# Reading a nanobody interface on SpaK

The nanobody in this tutorial covers a surface made mostly of beta strands, with adjoining loops, where acidic side chains lie among aromatic ones. That surface belongs to the subtilin biosynthesis sensor protein SpaK from Agathobacter, of which the sequence here may be a single domain.

The target sequence: MKFRTENEFTHFKFSDVHVSDIMMSFGTFKICLDNVIIKADNSKNRDIRDMRTNGLILKLSDANIISFIREGFKTYDADGNLKNTTADEEIEETDYIDTFNNFLDGYAYLIEKENENYTFVFDGTDERSYTLIVSASKDECEWDRFMNIEA

The starting nanobody: QWQLVESGGGLVQAGGSLRLSCTASGFIPNLSYMGWYRQTAGNEREWVAFINIAGYTNYADSVKGRFTISRDNAKNTVYLQMNSLKPEDTAVYYCAAHLRFPGENRSIEEYWGQGTPVTVSS

Modelled complex:
Amino acid sequence: MKFRTENEFTHFKFSDVHVSDIMMSFGTFKICLDNVIIKADNSKNRDIRDMRTNGLILKLSDANIISFIREGFKTYDADGNLKNTTADEEIEETDYIDTFNNFLDGYAYLIEKENENYTFVFDGTDERSYTLIVSASKDECEWDRFMNIEA
Amino acid sequence: QWQLVESGGGLVQAGGSLRLSCTASGFIPNLSYMGWYRQTAGNEREWVAFINIAGYTNYADSVKGRFTISRDNAKNTVYLQMNSLKPEDTAVYYCAAHLRFPGENRSIEEYWGQGTPVTVSS
Repeated sequence: MKFRTENEFTHFKFSDVHVSDIMMSFGTFKICLDNVIIKADNSKNRDIRDMRTNGLILKLSDANIISFIREGFKTYDADGNLKNTTADEEIEETDYIDTFNNFLDGYAYLIEKENENYTFVFDGTDERSYTLIVSASKDECEWDRFMNIEA
Repeated sequence: QWQLVESGGGLVQAGGSLRLSCTASGFIPNLSYMGWYRQTAGNEREWVAFINIAGYTNYADSVKGRFTISRDNAKNTVYLQMNSLKPEDTAVYYCAAHLRFPGENRSIEEYWGQGTPVTVSS
């Protein structure tokens, strides 16, 4: 059985979720996530507590990439002295799909929605962090089970 | 001031084992990664292994199956268990942490320890 919601993004918690697939095609952005929290107030959650799931598909419709940044960082030595600053790097549109490969079998530290913008903060398998902002008219989530949150 | 302190290095015979520890001297808020790197004289530092806050781990091909990274959040400590050591594992081992600082000037900061030498004799 499949559970599905439309425009209930805020009734999930996307924190430190594993990324098993990501794609962008024909104005549709899809990402497959493990360890997603399904909040107690989610319309499909019949339990009185938060639950979790694996294999959740998040789909964004009429999707456009607004910003895609390989985040820079500052490097400090053991004495606390600043050794280096690496600047933010804008990912060129021709590199978007190849850059998604750095997210496979990695994780999203955070996924947030503000208005019609969805911000993904990825920690890639290349030891770099990325911020991706996708605008969309609709979000849909699909999953097949509820699992208890273990201590 | 954040500090990372490595320990556990030393001299060991080929085929032997060592366990390195990396302890953070403060609260670890928004940690992205903690990891191990190694460096021989005249070369750039080489990545060895990392672990993220969710427990996902990854390893350089040269150490897969021999090294295991793990963490103890209660002790703010990351471990590197090194088994079946080879002379080519001889290096100074460094711990590094990547921290995220939210807010208006969101930033990522990378902190390094002083290093702990490991010598593997044949």

Every structure and change in binding described here is computed, not measured. Each mutant is made from and compared with the best design so far, called the template. Numbering runs sequentially along each chain, without an antibody scheme, and residues belong to the binder unless marked as the target's.

## Y33K/E109P

Would dropping Y33K/E109P mean missing a better binder? No, predicted binding declines sharply.

In the template, Y33 of CDR1 rests against target E127, and E109 of CDR3 against target Y76. The mutant cannot be placed reliably. Proline may distort a stretch whose backbone pairs with a target strand, but this pair of replacements alone cannot assign blame.

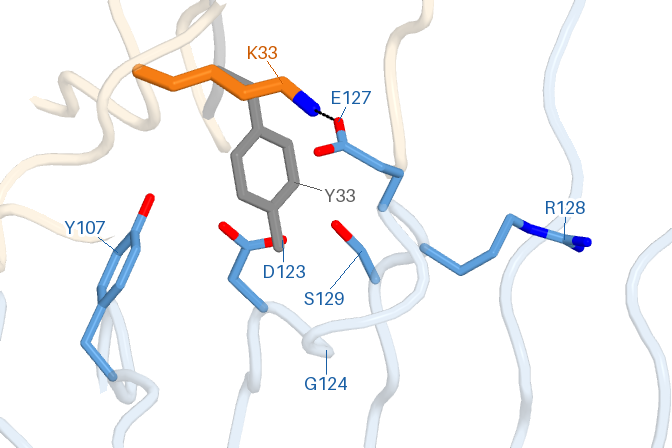
Y33K near target D123 and E127, with the old side chain gray, the new one orange and target residues blue. The close-ups each come from a single predicted structure, whose polar contacts are dashed; the text counts only contacts that most of the models share.

## S32T/R100T

Does S32T/R100T leave binding unchanged? No, computed binding drops a long way.

S32 hydrogen-bonds to target D123, while R100 forms a salt bridge with that aspartate, lies against target Y109 and hydrogen-bonds to target S129. No trustworthy pose emerges for the mutant. Threonine lacks arginine's reach and charge, a plausible cause, although S32T may contribute.

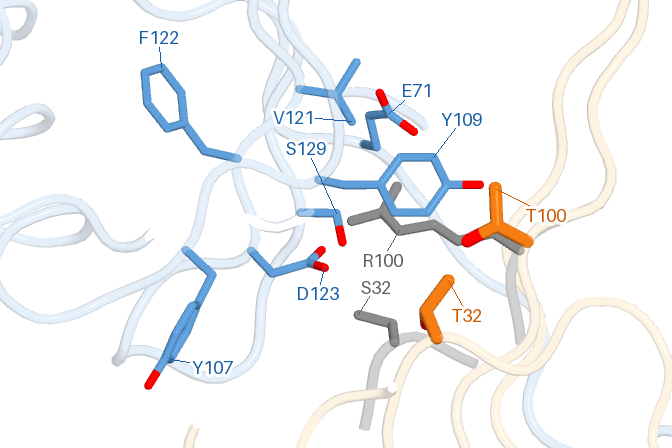
S32T and R100T beside target Y109, D123 and S129.

## Y56T/R100E

If Y56T/R100E were built, would it beat the template? Probably not; it is predicted to fall far short.

Y56 of CDR2 touches and hydrogen-bonds to target D105, and R100 pairs with target D123. The mutant's placement is uncertain, but glutamate at 100 would presumably turn an attraction into a repulsion, while threonine at 56 offers less surface.

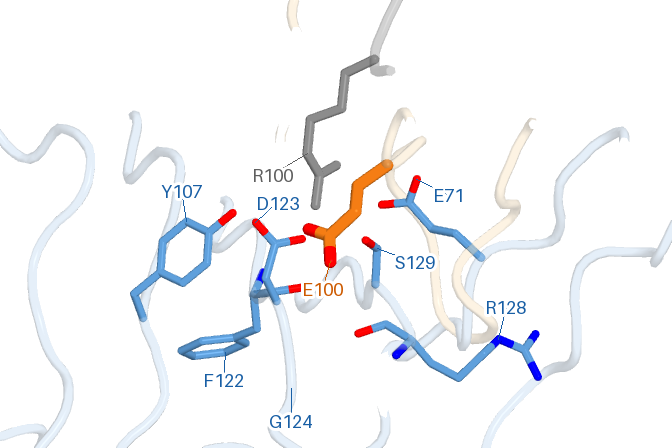
R100E laid onto the template's pose, near target E71, D123 and S129.

## E109Q/Y111M

Does E109Q/Y111M favor binding or disfavor it? The prediction strongly disfavors it.

Both original side chains lean on target Y76, and the mutant has no dependable pose. Disturbed packing around that ring is possible, but the contacts do not explain so large a loss.

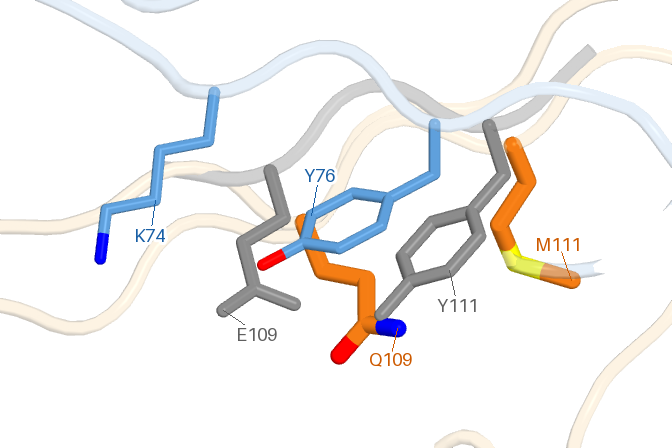
E109Q and Y111M laid onto the template's pose, beside target K74 and Y76.

## Y33K

How does Y33K alone compare with the template in affinity? It is predicted to outperform it.

Where tyrosine lies against target E127, lysine meets target D123 in a salt bridge, which likely suits this acidic patch. Elsewhere, L31 settles against target Y109, and A54 and Y56 against target D16. N30 loses its hydrogen bond to target Y109, and R100 its bridge to target D123.

This mutant becomes the template. It also points to the proline as the trouble in Y33K/E109P.

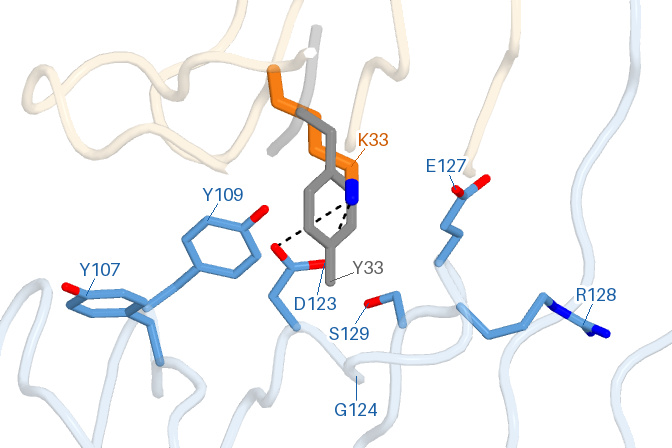
Y33K among target Y107, Y109, D123 and E127.

## K33N/Y56K

Up, down or flat: where does K33N/Y56K send binding? Steeply down, by the prediction.

Asparagine gives up the salt bridge and only grazes target D123. K56 trades tyrosine's contacts with target D16, N35 and Y107 for a salt bridge and hydrogen bond with target D105. R100 regains target D123, but L31, A54 and R100 each lose packing. New charge pairs apparently need not repay the contacts they displace.

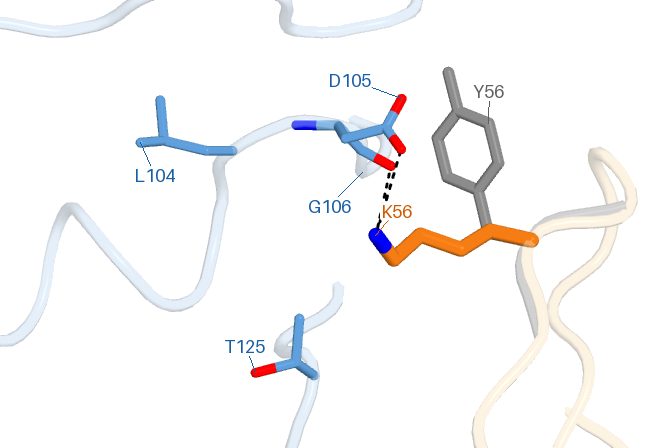
Y56K near target D105 and G106, with the old binder laid onto the new pose.

## R106F

Would leaving out R106F cost us a better binder? No, it is expected to bind about the same.

R106 of CDR3 forms salt bridges with target E71 and D88, whereas phenylalanine finds no lasting partner. These bridges to target loops seem to add little, perhaps because water competes for the charges. The template keeps arginine.

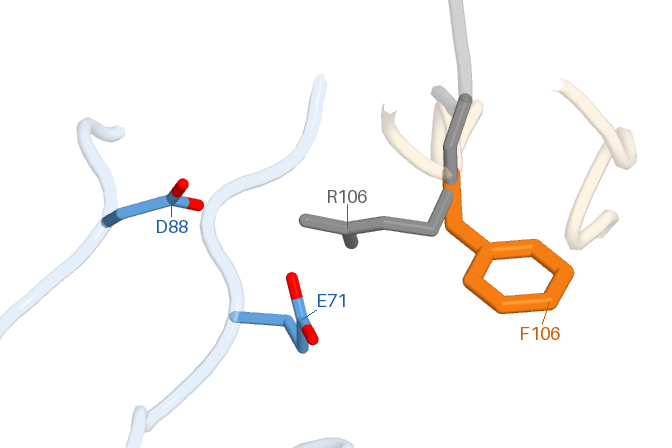
R106F beside target E71 and D88.

## R100T/E110S

Is binding the same after R100T/E110S? No, modelled binding falls heavily.

In this template, R100 reaches target E71, V121 and S129. E110 lies against target F73 and T75, hydrogen-bonds to the latter, and pairs its backbone with target K74 and Y76. The mutant yields no convincing pose. Shortening both side chains probably removes support, in unknown shares.

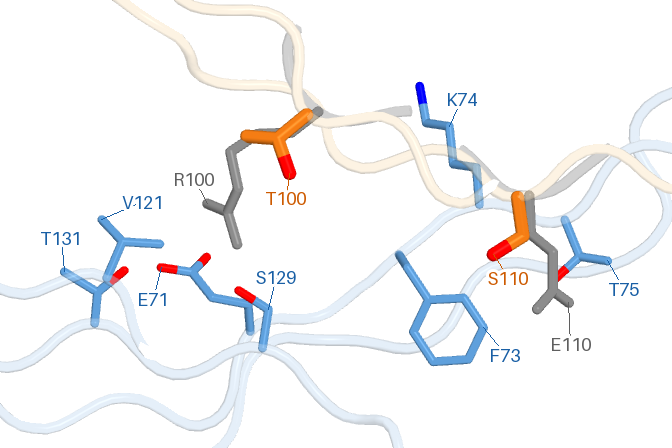
R100T and E110S with target E71, F73, T75, V121 and S129.

## H98Y/E110I

Would H98Y/E110I, once built, bind better than the template? Most likely, and by a wide predicted margin.

I110 keeps the packing against target F73 and the backbone bonds to target K74 and Y76, while shedding glutamate's contacts with target T75. Y98 just brushes target E127, where histidine has no stable contact. R100 recovers its bridge to target D123 and W112 meets target T75, though L31, Y56 and R100 lose some packing.

A nonpolar, strand-favoring isoleucine plausibly suits this aromatic neighborhood and removes a negative charge near an acidic surface. Neither replacement is tested alone, and both enter the template.

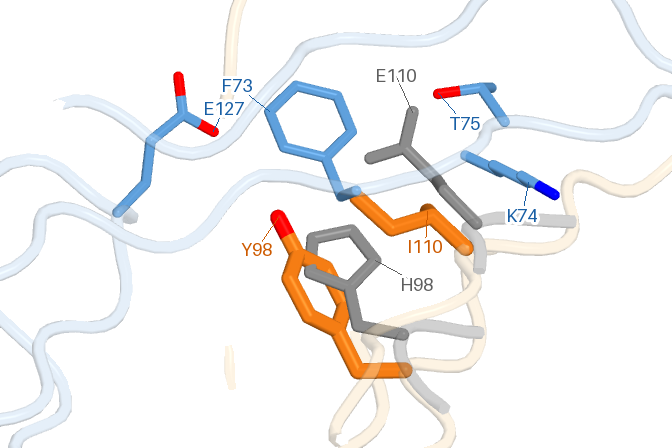
H98Y and E110I with target F73, K74, T75 and E127.

## Y111N

Does Y111N help binding or hinder it? Neither, the prediction suggests.

Tyrosine rests on target Y76, which asparagine hardly reaches. W112 gains contact with target D77, and R100 loses its bridge to target E71. The ring at 111 appears dispensable here, though the template retains it.

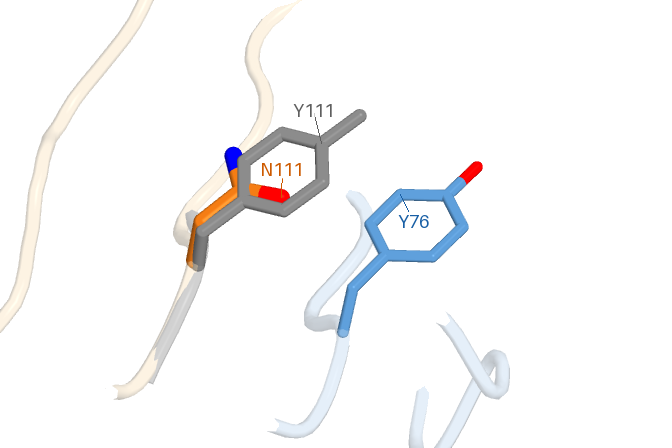
Y111N next to target Y76.

## Y56F/Y98E

How does the affinity of Y56F/Y98E compare with the template's? The two are computed to match closely.

Y56 only skims target D16, N35 and Y107, while F56 sits against target H18 and Y107. E98 swaps a faint touch on target E127 for a like charge near target D123. Y37 loses its hydrogen bond to target E127, and R100 its bridge to target E71. These effects may cancel or each be small, and neither replacement is kept.

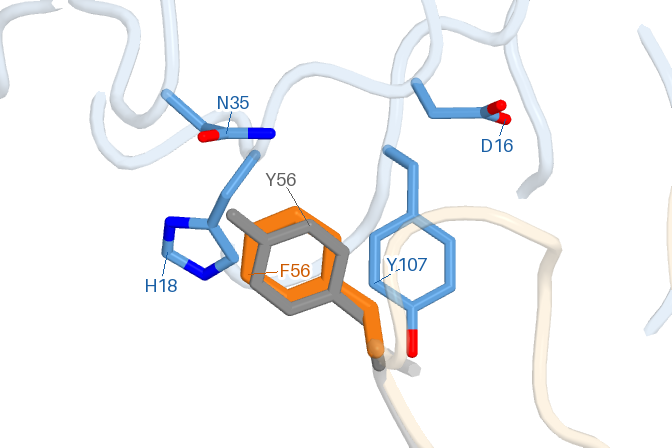
Y56F among target D16, H18, N35 and Y107.

## I110S/Y111F

Does I110S/Y111F move binding up, down or not at all? Down, with a large predicted loss.

Serine preserves the backbone bonds to target K74 and Y76 but loses isoleucine's contact with target F73. F111 still lies on target Y76. Since 111 tolerates even asparagine in this template, I110S is the likelier cause, suggesting that strand pairing needs side-chain packing alongside it.

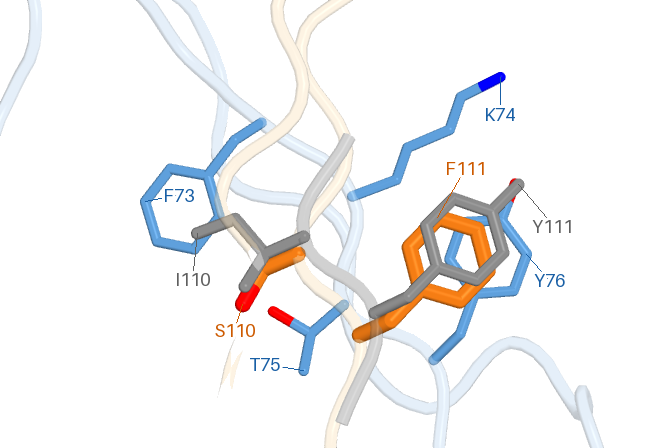
I110S and Y111F along target F73, K74, T75 and Y76.

## A54T/Y56F

If we set A54T/Y56F aside, do we overlook a better binder? No, predicted binding stays about level.

Alanine fits against target D16, while threonine makes only glancing contact with target D16 and N35. F56 exchanges tyrosine's loose contacts for packing on target H18. The links from Y37 to target E127 and R100 to target E71 disappear, and the template stands.

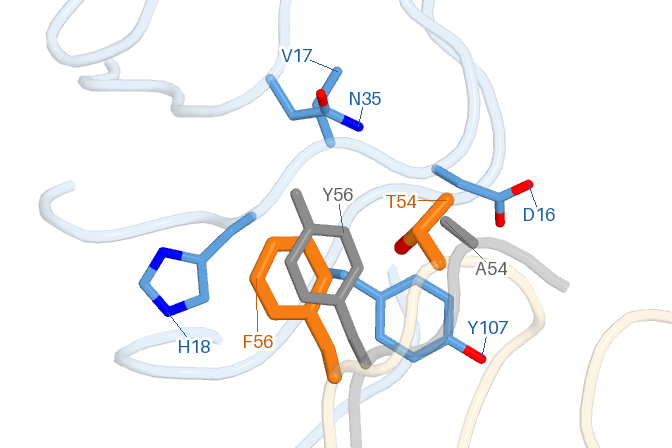
A54T and Y56F near target D16, H18, N35 and Y107.

## Y56F

Does Y56F by itself leave binding unchanged? Yes, as modelled it is essentially unchanged.

Phenylalanine sits more closely against target Y107 than tyrosine does, and R100 again loses its bridge to target E71. The hydroxyl seems unimportant in this template, which keeps Y56.

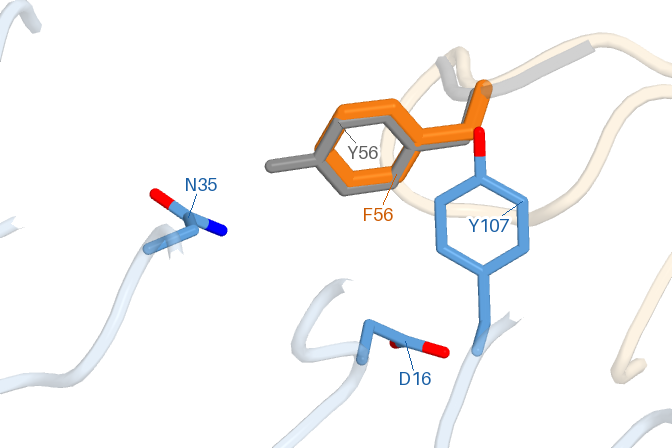
Y56F beside target D16, N35 and Y107.

## N52R/P102L

Suppose N52R/P102L were made: would it surpass the template? Most likely, since predicted binding improves.

N52 scarcely reaches target D16 and Y107. Arginine lies along target Y107 and forms salt bridges with target D16 and D123. L102 lightly touches target Y109 and L110, where proline has no persistent contact.

A54 gains a backbone hydrogen bond to target D16, and R100 and R106 gain packing. K33 loses its bridge to target D123, and Y37 its bond to target E127. Arginine's length and charge offer the readiest explanation, but its effect is not isolated. Both replacements join the template.

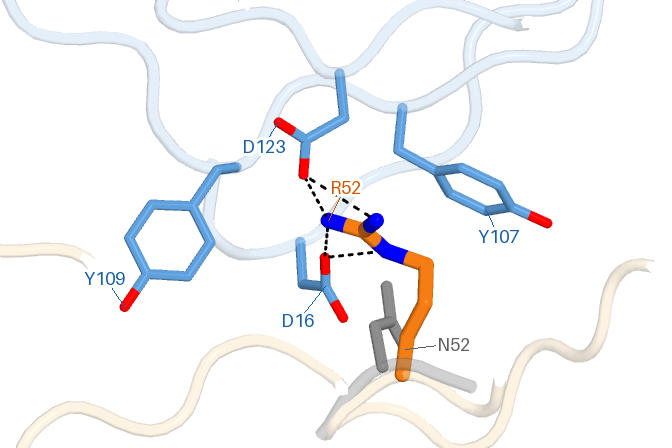
N52R among target D16, Y107, Y109 and D123.

## R100N/Y111M

Is R100N/Y111M favorable or unfavorable for binding? Unfavorable, according to the prediction.

N100 still meets target Y109 but lacks arginine's bridges to target E71 and D123, its packing on target V121 and its hydrogen bond to target S129. M111 maintains contact with target Y76. L102 and R106 now reach target V121, while R106 loses target D88 and I108 loses target E71. The missing arginine network is the likelier cause, and the template is retained.

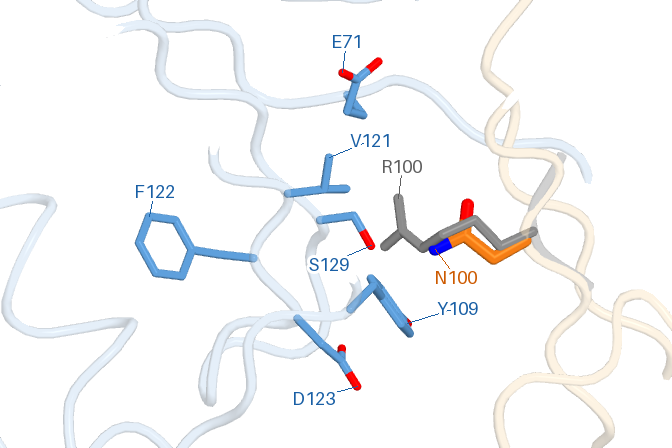
R100N with target E71, Y109, V121, D123 and S129.

## The resulting design

The best design overall carries Y33K/N52R/H98Y/P102L/E110I. It is predicted to bind far better than the start, with a confidently modelled interface.

Its sequence: QWQLVESGGGLVQAGGSLRLSCTASGFIPNLSKMGWYRQTAGNEREWVAFIRIAGYTNYADSVKGRFTISRDNAKNTVYLQMNSLKPEDTAVYYCAAYLRFLGENRSIEIYWGQGTPVTVSS

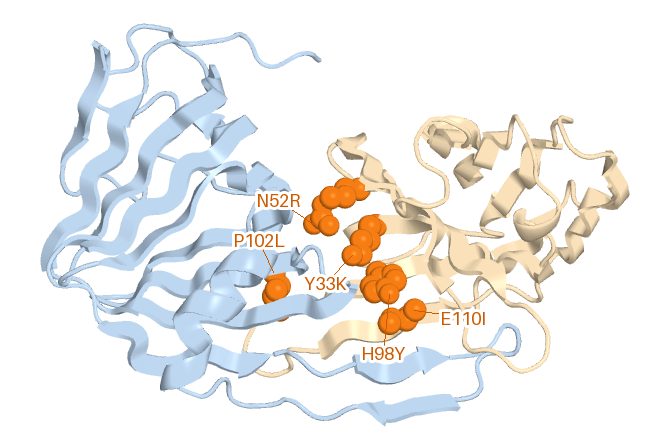
The whole final complex, with the target pale blue, the binder pale orange and side chains that differ from the start as orange spheres.

## What SpaK wants from a binder

The predictions favor a binder whose backbone at 108, 110 and 112 pairs with target K74, Y76 and A78. A nonpolar side chain such as isoleucine at 110 appears to support that pairing by covering target F73. They also favor long, positive side chains around target D123, with R52 extending to target D16 and R100 to target E71. Lysine at 33 helps on its own, although its bridge is gone once R52 is present.

There seems to be latitude at 106, at 111 when I110 is present, and between tyrosine and phenylalanine at 56. The predictions caution against proline at 109, serine at 110, short or acidic residues at 100, and removing the ring at 56, though each of those warnings comes from paired replacements.